Designing an antibody Fv against the MATH domain of Arabidopsis At3g58240

Target sequence: DNKFTWVIKNFCSVSPKPIYSDQFLIGGNKWHILAYSKKRDGHQFLCLDLELVDCEFLPSEWRKVVKVSFTVVNFFSKKLSRQIGLKHCFNKKERSKGGSLFHLSELTDKKSGFLVDGEVEIVAQI

Starting Fv: VH: QITLKESGPTLVKPTQTLTLTCTVSGFSSIYASVNWIRQPPGKALEWLGVIFFDGKTNYNAAFMSRLTITKDNSKNQVVLTMNNMDPVDTATYYCARTGPGFLVLIPAYWGQGTLVTVSS VL: DIQMTQSPSSLSASVGDRVTITCKASQDIDDNVAWYQQKPGKAPKLLIYDADNLNTGVPDRFSGSGYGTDFTFTISSLQPEDIATYFCQQTFELPRTFGQGTKLEIK

This is the structural model for those sequences.
Amino acid sequence: DNKFTWVIKNFCSVSPKPIYSDQFLIGGNKWHILAYSKKRDGHQFLCLDLELVDCEFLPSEWRKVVKVSFTVVNFFSKKLSRQIGLKHCFNKKERSKGGSLFHLSELTDKKSGFLVDGEVEIVAQI
Amino acid sequence: QITLKESGPTLVKPTQTLTLTCTVSGFSSIYASVNWIRQPPGKALEWLGVIFFDGKTNYNAAFMSRLTITKDNSKNQVVLTMNNMDPVDTATYYCARTGPGFLVLIPAYWGQGTLVTVSS
Amino acid sequence: DIQMTQSPSSLSASVGDRVTITCKASQDIDDNVAWYQQKPGKAPKLLIYDADNLNTGVPDRFSGSGYGTDFTFTISSLQPEDIATYFCQQTFELPRTFGQGTKLEIK
């Protein structure tokens, strides 16, 4: 009801160019998640953004204060899943908000439990 | 559950080499980096450098000619070596570890710090 | 190197007051700011990362905001245990740099 699960297949193809989840409806608003990579301090990271879709149909001067939680699921143990919470006032100028960076070396390490059978699972909860 | 502790001499004479060891206890540090940061008495924090999980280092340009950071994964230790110490290097020295996952760029776990005094 | 200019350098307030501290970066750093609390004789404690994310175990009275060059740290209702020096840090690039600190005292 307030949760969307995104399974990214064939994950090794994530690049600086964003990929988009399916759109989903939560709280009467349409959203999607963006995933892309970014280089920081000589290392590559997964970045996740939440973006509000179809904003042009909202009343002028719209604002939506939203708390969102992203979880990168650990397939070996739920206790090892990694979560970040965000609070953002979405508006015409700021229709998306990204969280922290997740180190791609950790994410793609076969022993870590975040990438299994080429799939990464991300849960957004609004 | 992750703790860090700095150990080494607390008094160093000018021109001597300082060696400090940061021992990390608790859960794994596989992808975390360890920073060295110092704080002269009554002054702001100064970032000295970092060692990453893959052994690569980066040093503050102001210190890089006399600064070396190394690690021993078998002992969960990170070692700071700083040559040619001077009284202006008197400070509390901290090691700080980044967190897991989304905190990998953020020094989230700090040691208690050790005061190093440089005097004759 | 990115300079972080913090203000005020000291602040005196009463229990229950709203306290605001600012930090200005010398260049655009997106949301890459962390805020720390340091009590006398202790190591810094991470309160906020990426400008507005509250670290685990940190009370809700602490908050942060900002994007680009101007960042704000707020204590919504000051408590006696909040006596400390507060620092910002940019996490955008190496070398990491810190603000000069704000010493907060209870009136």

The site lies mostly on target strands, with hydrophobic F45, I84 and L101 alongside R40, H43, R82 and K97. It extends to D41 and D109 in loops and S105 and E106 in a helix. Binder residues carry H: (heavy) or L: (light) and are numbered sequentially along each chain; target residues have no prefix. All structures and outcomes here are computed, not measured. Each step modifies the parent sequence, the best design so far.

Step 1. Q: Should L:D52N/L:T91Q be considered a gain-of-binding variant? A: No, it is predicted to lose binding and is dropped. Neutral L:N52 gives up the salt bridge to K97, L:Q91 loses a marginal contact with R40, and the pose shifts. The missing charge is a plausible cause, though neither replacement is tested alone.

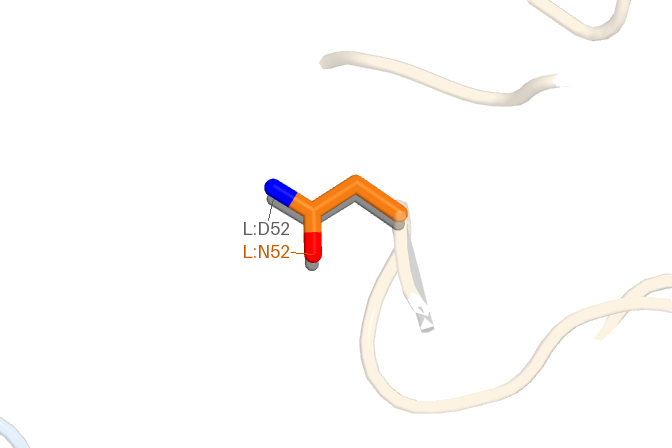
L:D52N with the old binder laid onto the new pose, old side chain gray and new orange; target residues, blue in close-ups, are too distant to appear here. Only one of the repeated predictions is pictured each time, with dashes for its possible hydrogen bonds; some don't hold up in repeat predictions, and the text doesn't count them.

Step 2. Q: True or false: H:L105N/L:F92D would outperform the parent sequence. A: False, a tie is predicted, so the parent stays. H:N105 loses L101 but still rests against R40 and F45, while L:D92 only grazes R40, where phenylalanine packed. Neither hydrophobic side chain seems essential, although new light-chain hydrogen bonds may compensate.

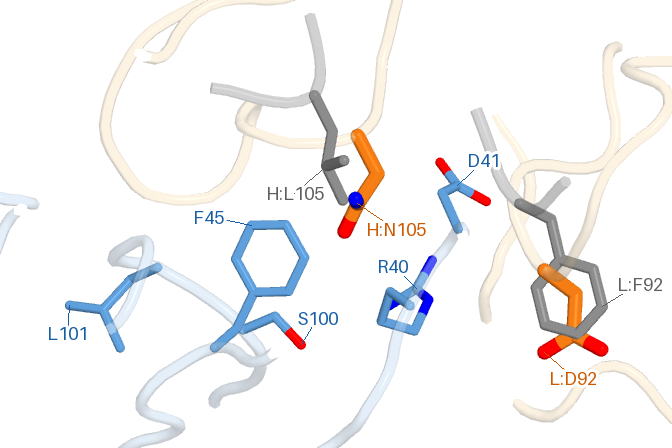
H:L105N/L:F92D with target R40, F45 and L101.

Step 3. Q: What is the expected binding outcome of H:Y31H/L:N53I? A: Likely severely impaired, and the pair is discarded. H:Y31 packs against S105, E106 and D109 and hydrogen-bonds to D109, whereas L:N53 is peripheral. Losing the tyrosine probably matters more, but the variant has no reliable pose to inspect.

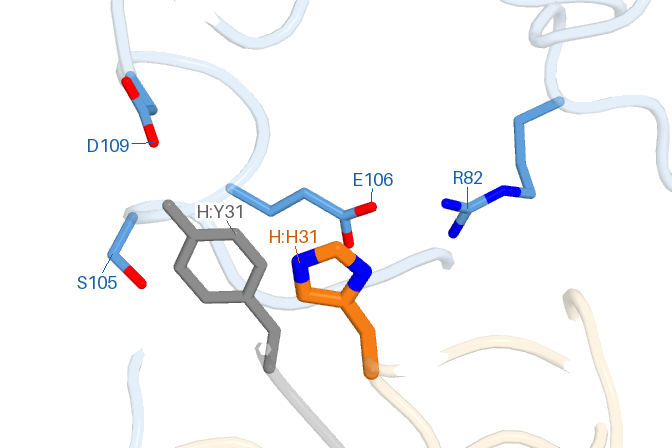
H:Y31H with target S105, E106 and D109.

Step 4. Q: Does L:Y49G/L:D52E count as a gain-of-binding variant? A: No, predicted binding is about the same, and the parent stays. Glycine removes the framework tyrosine's contact with I84. The longer L:E52 keeps the K97 salt bridge and adds a hydrogen bond to H88, perhaps offsetting that loss.

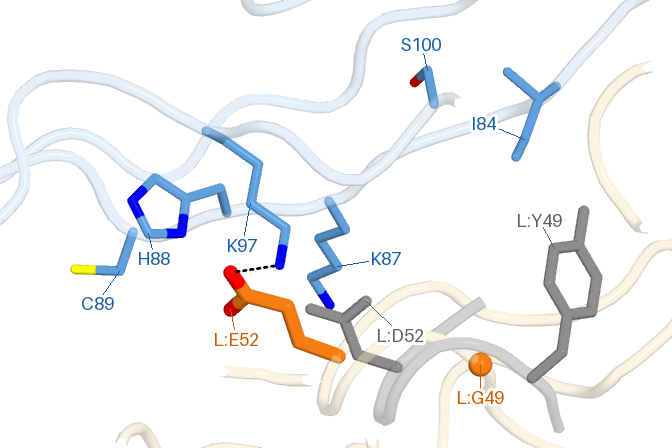
L:Y49G/L:D52E with target I84, H88 and K97.

Step 5. Q: True or false: H:L105S/L:N32E would outperform the parent sequence. A: False, it is predicted to underperform and is dropped. L:E32 forms salt bridges with K38 and R40, but small H:S105 loses F45 and L101. Asparagine kept F45 in step 2 and tied, suggesting that this contact matters.

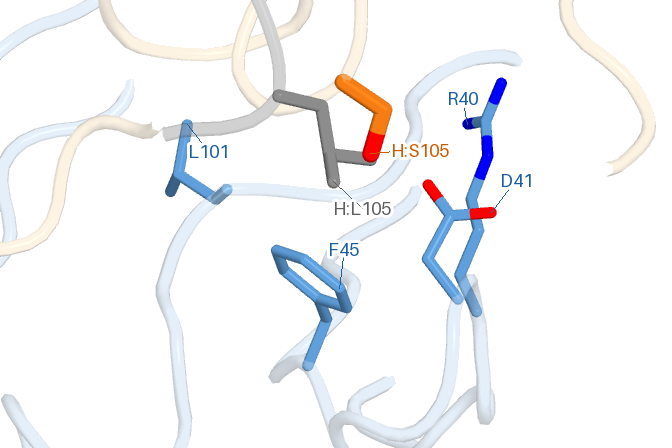
H:L105S with target R40, F45 and L101.

Step 6. Q: What is the expected binding outcome of H:K56R/L:D31Q? A: Likely improved, and this becomes the parent sequence. Where lysine made no lasting contact, H:R56 lies against H43 and hydrogen-bonds to it and to the G42 backbone. L:Q31 surrenders a salt bridge to K97. Arginine's flat, donor-rich tip may outweigh that loss, though the replacements are not separated.

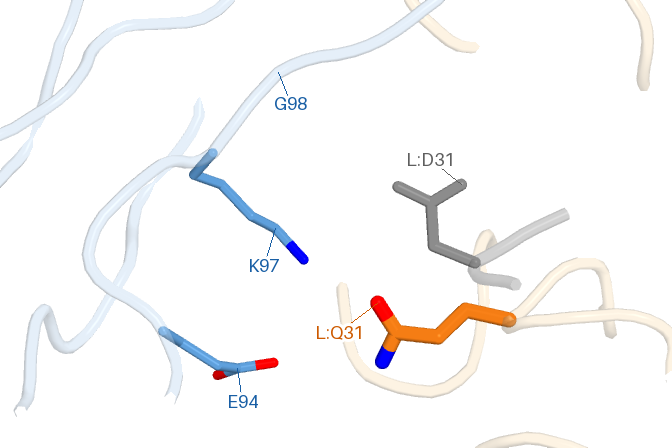
L:D31Q with target E94, K97 and G98.

Step 7. Q: Should H:Y31H/H:F53S be considered a gain-of-binding variant? A: No, predicted binding falls sharply, and the parent stays. The replacements remove both the tyrosine that bonds to D109 and the phenyl ring covering H43, H103 and S105. No dependable pose emerges, suggesting that these neighbouring aromatics help anchor the Fv.

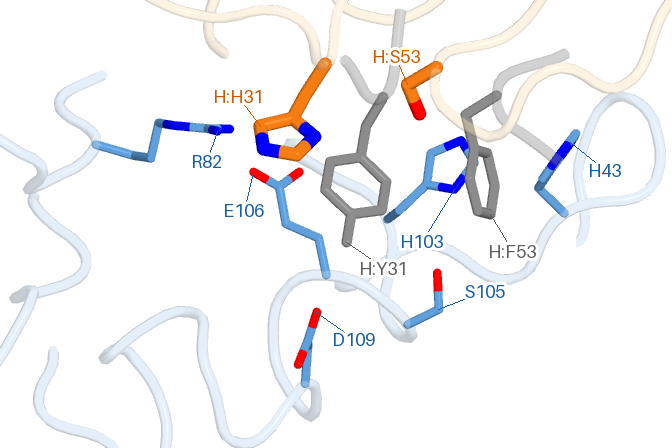
H:Y31H/H:F53S with target H43, H103, S105 and D109.

Step 8. Q: True or false: H:Y31L/H:F102T would outperform the parent sequence. A: False, it is predicted to do far worse and is discarded. H:L31 makes no stable contact. H:F102 lies among F70, I84, L86 and L101, whereas H:T102 manages only G99 packing and a backbone hydrogen bond with S100. Both lost rings may contribute.

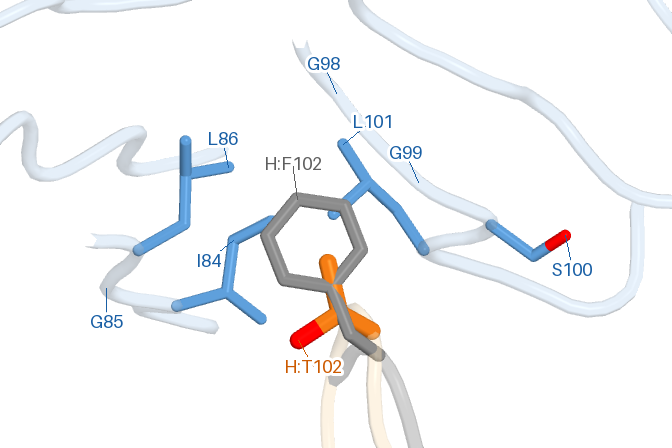
H:F102T with target I84, L86, G99, S100 and L101.

Step 9. Q: What is the expected binding outcome of H:F53N/H:G101I? A: Likely much impaired, so the parent stays. A polar side chain again replaces the ring against H43, H103 and S105, and isoleucine adds bulk where glycine skims I84, S100 and L101. Without a trustworthy pose, either remains suspect.

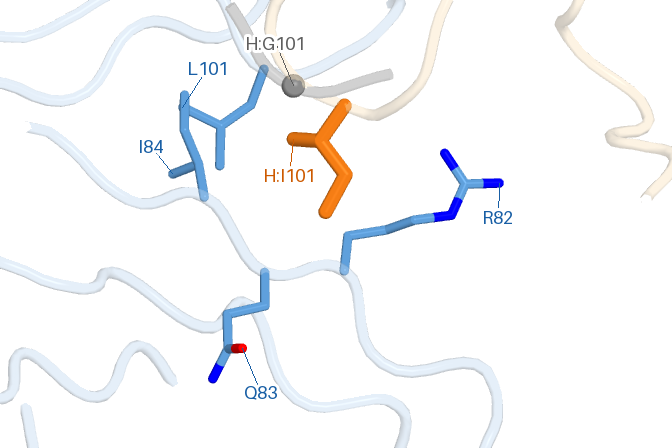
H:G101I with target R82, I84 and L101.

Step 10. Q: Is H:F102W/H:V104E a gain-of-binding variant? A: No, a large loss is predicted, and it is dropped. H:W102 retains I84 and L101 but loses F70 and L86. H:E104 abandons valine's packing against F45, S100 and L101 and brings negative charge near E106. An oversized ring and charge repulsion could both contribute.

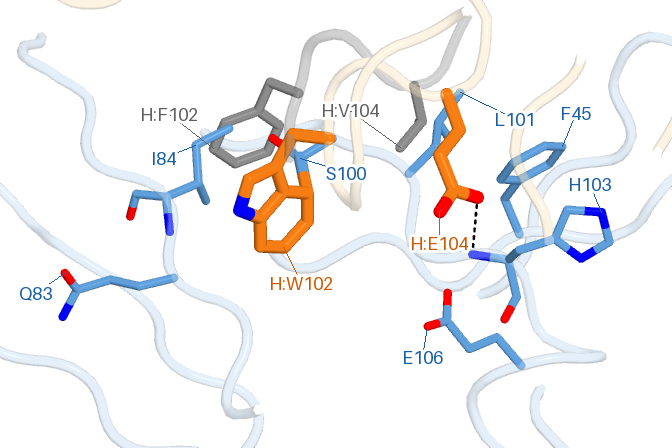
H:F102W/H:V104E with target F45, I84, L101 and E106.

Step 11. Q: True or false: H:P100I/L:F92Y would outperform the parent sequence. A: True, it is predicted to, and both replacements carry forward. The contacts do not explain why: neither proline nor isoleucine at H:100 holds a steady contact here, and L:Y92 loses a backbone hydrogen bond to R40.

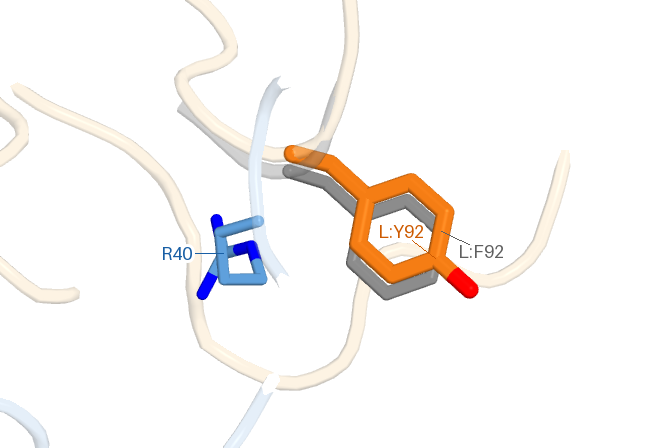
L:F92Y with target R40.

Step 12. Q: What is the expected binding outcome of H:V104L/L:N32E? A: Likely comparable to the parent sequence, which stays. H:L104 keeps F45 and L101 and trades S100 for F102 and H103, so another aliphatic side chain appears acceptable. L:E32 turns the parent's hydrogen bond with R40 into a salt bridge, with no net benefit for the pair.

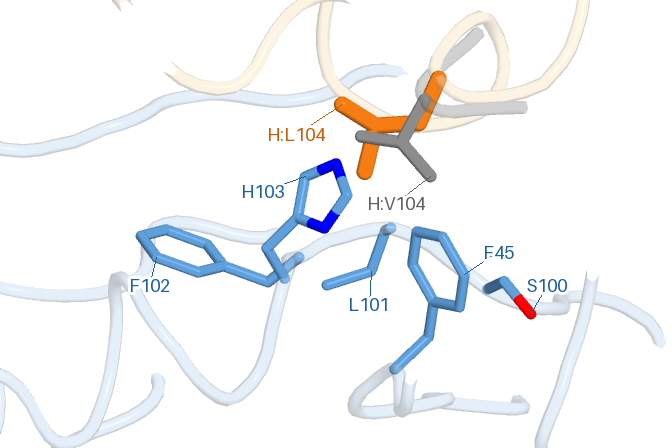
H:V104L with target F45, L101, F102 and H103.

Step 13. Q: Should H:Y31H/H:G101I be considered a gain-of-binding variant? A: No, predicted binding drops steeply, and it is discarded. H:H31 bonds to E106 but misses D109. H:I101 gains packing against R82, Q83, I84 and S100, yet H:F53 loses H43 and S105. The new contacts apparently cannot replace the old ones.

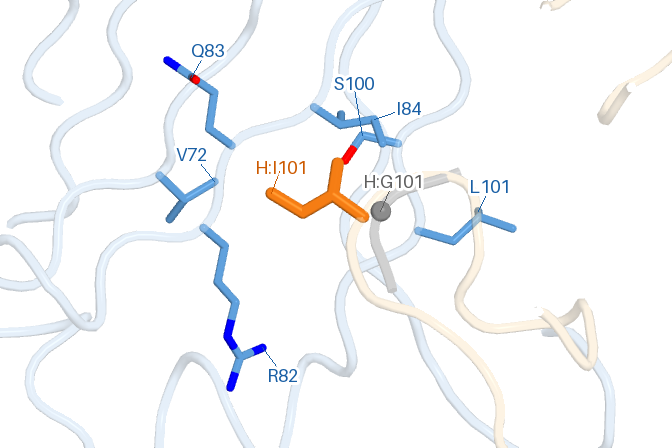
H:G101I with target R82, Q83, I84 and S100.

Step 14. Q: True or false: H:S29Y/L:Q31E would outperform the parent sequence. A: True, by a slight predicted margin, and both replacements are kept. H:Y29 preserves serine's hydrogen bond to E106, adds packing there and reaches R82 with its hydroxyl. L:E31 has no persistent contact, where glutamine brushed K97. The tyrosine's reach may help, but its effect is not isolated.

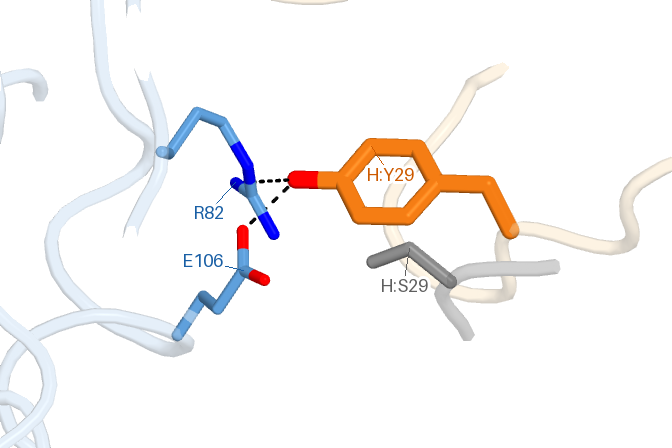
H:S29Y with target R82 and E106.

Step 15. Q: What is the expected binding outcome of H:Y31A/L:N53E? A: Likely greatly impaired, and the parent stays. Alanine cannot reproduce tyrosine's packing against S105 and E106 or its bond to D109, while L:N53 only skirts L86, K87 and K97. The variant's pose is unresolved, so blaming the lost tyrosine is an inference.

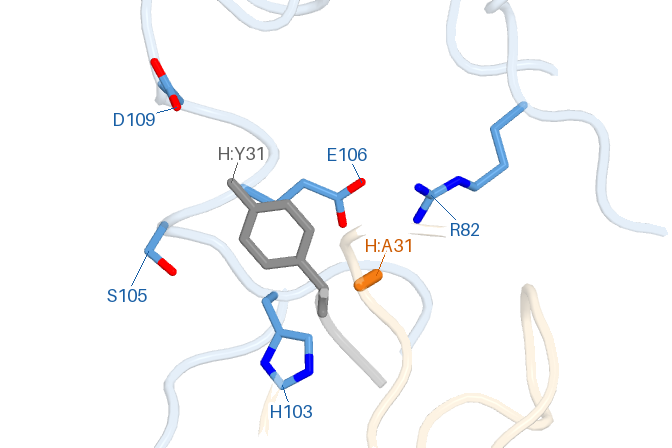
H:Y31A with target S105, E106 and D109.

The best design comes from step 14 and is predicted to bind far better than the start. It carries H:S29Y/H:K56R/H:P100I/L:D31E/L:F92Y.

Final Fv: VH: QITLKESGPTLVKPTQTLTLTCTVSGFSYIYASVNWIRQPPGKALEWLGVIFFDGRTNYNAAFMSRLTITKDNSKNQVVLTMNNMDPVDTATYYCARTGIGFLVLIPAYWGQGTLVTVSS VL: DIQMTQSPSSLSASVGDRVTITCKASQDIDENVAWYQQKPGKAPKLLIYDADNLNTGVPDRFSGSGYGTDFTFTISSLQPEDIATYFCQQTYELPRTFGQGTKLEIK

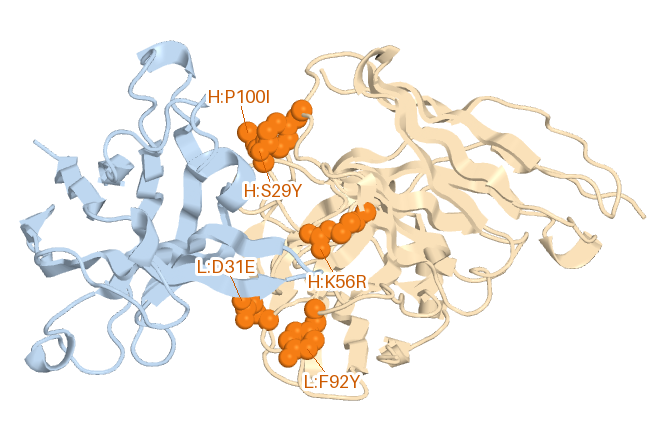
The final complex, target pale blue and binder pale orange, with side chains that differ from the start as orange spheres.

The predictions favor an interface led by heavy-chain aromatics: H:Y31 across S105 and E106 to D109, H:F53 against H43 and H103, and H:F102 among F70, I84, L86 and L101. They also favor valine or leucine at H:104 and enough length at H:105 to reach F45. Around this core, H:R56 and H:Y29 supply hydrogen bonds, an acid at L:52 pairs with K97, and L:R96 pairs with D41. Because replacements always come in pairs, individual roles remain inferred, but the predictions argue against replacing the core aromatics, putting isoleucine at H:101 or placing an acid at H:104.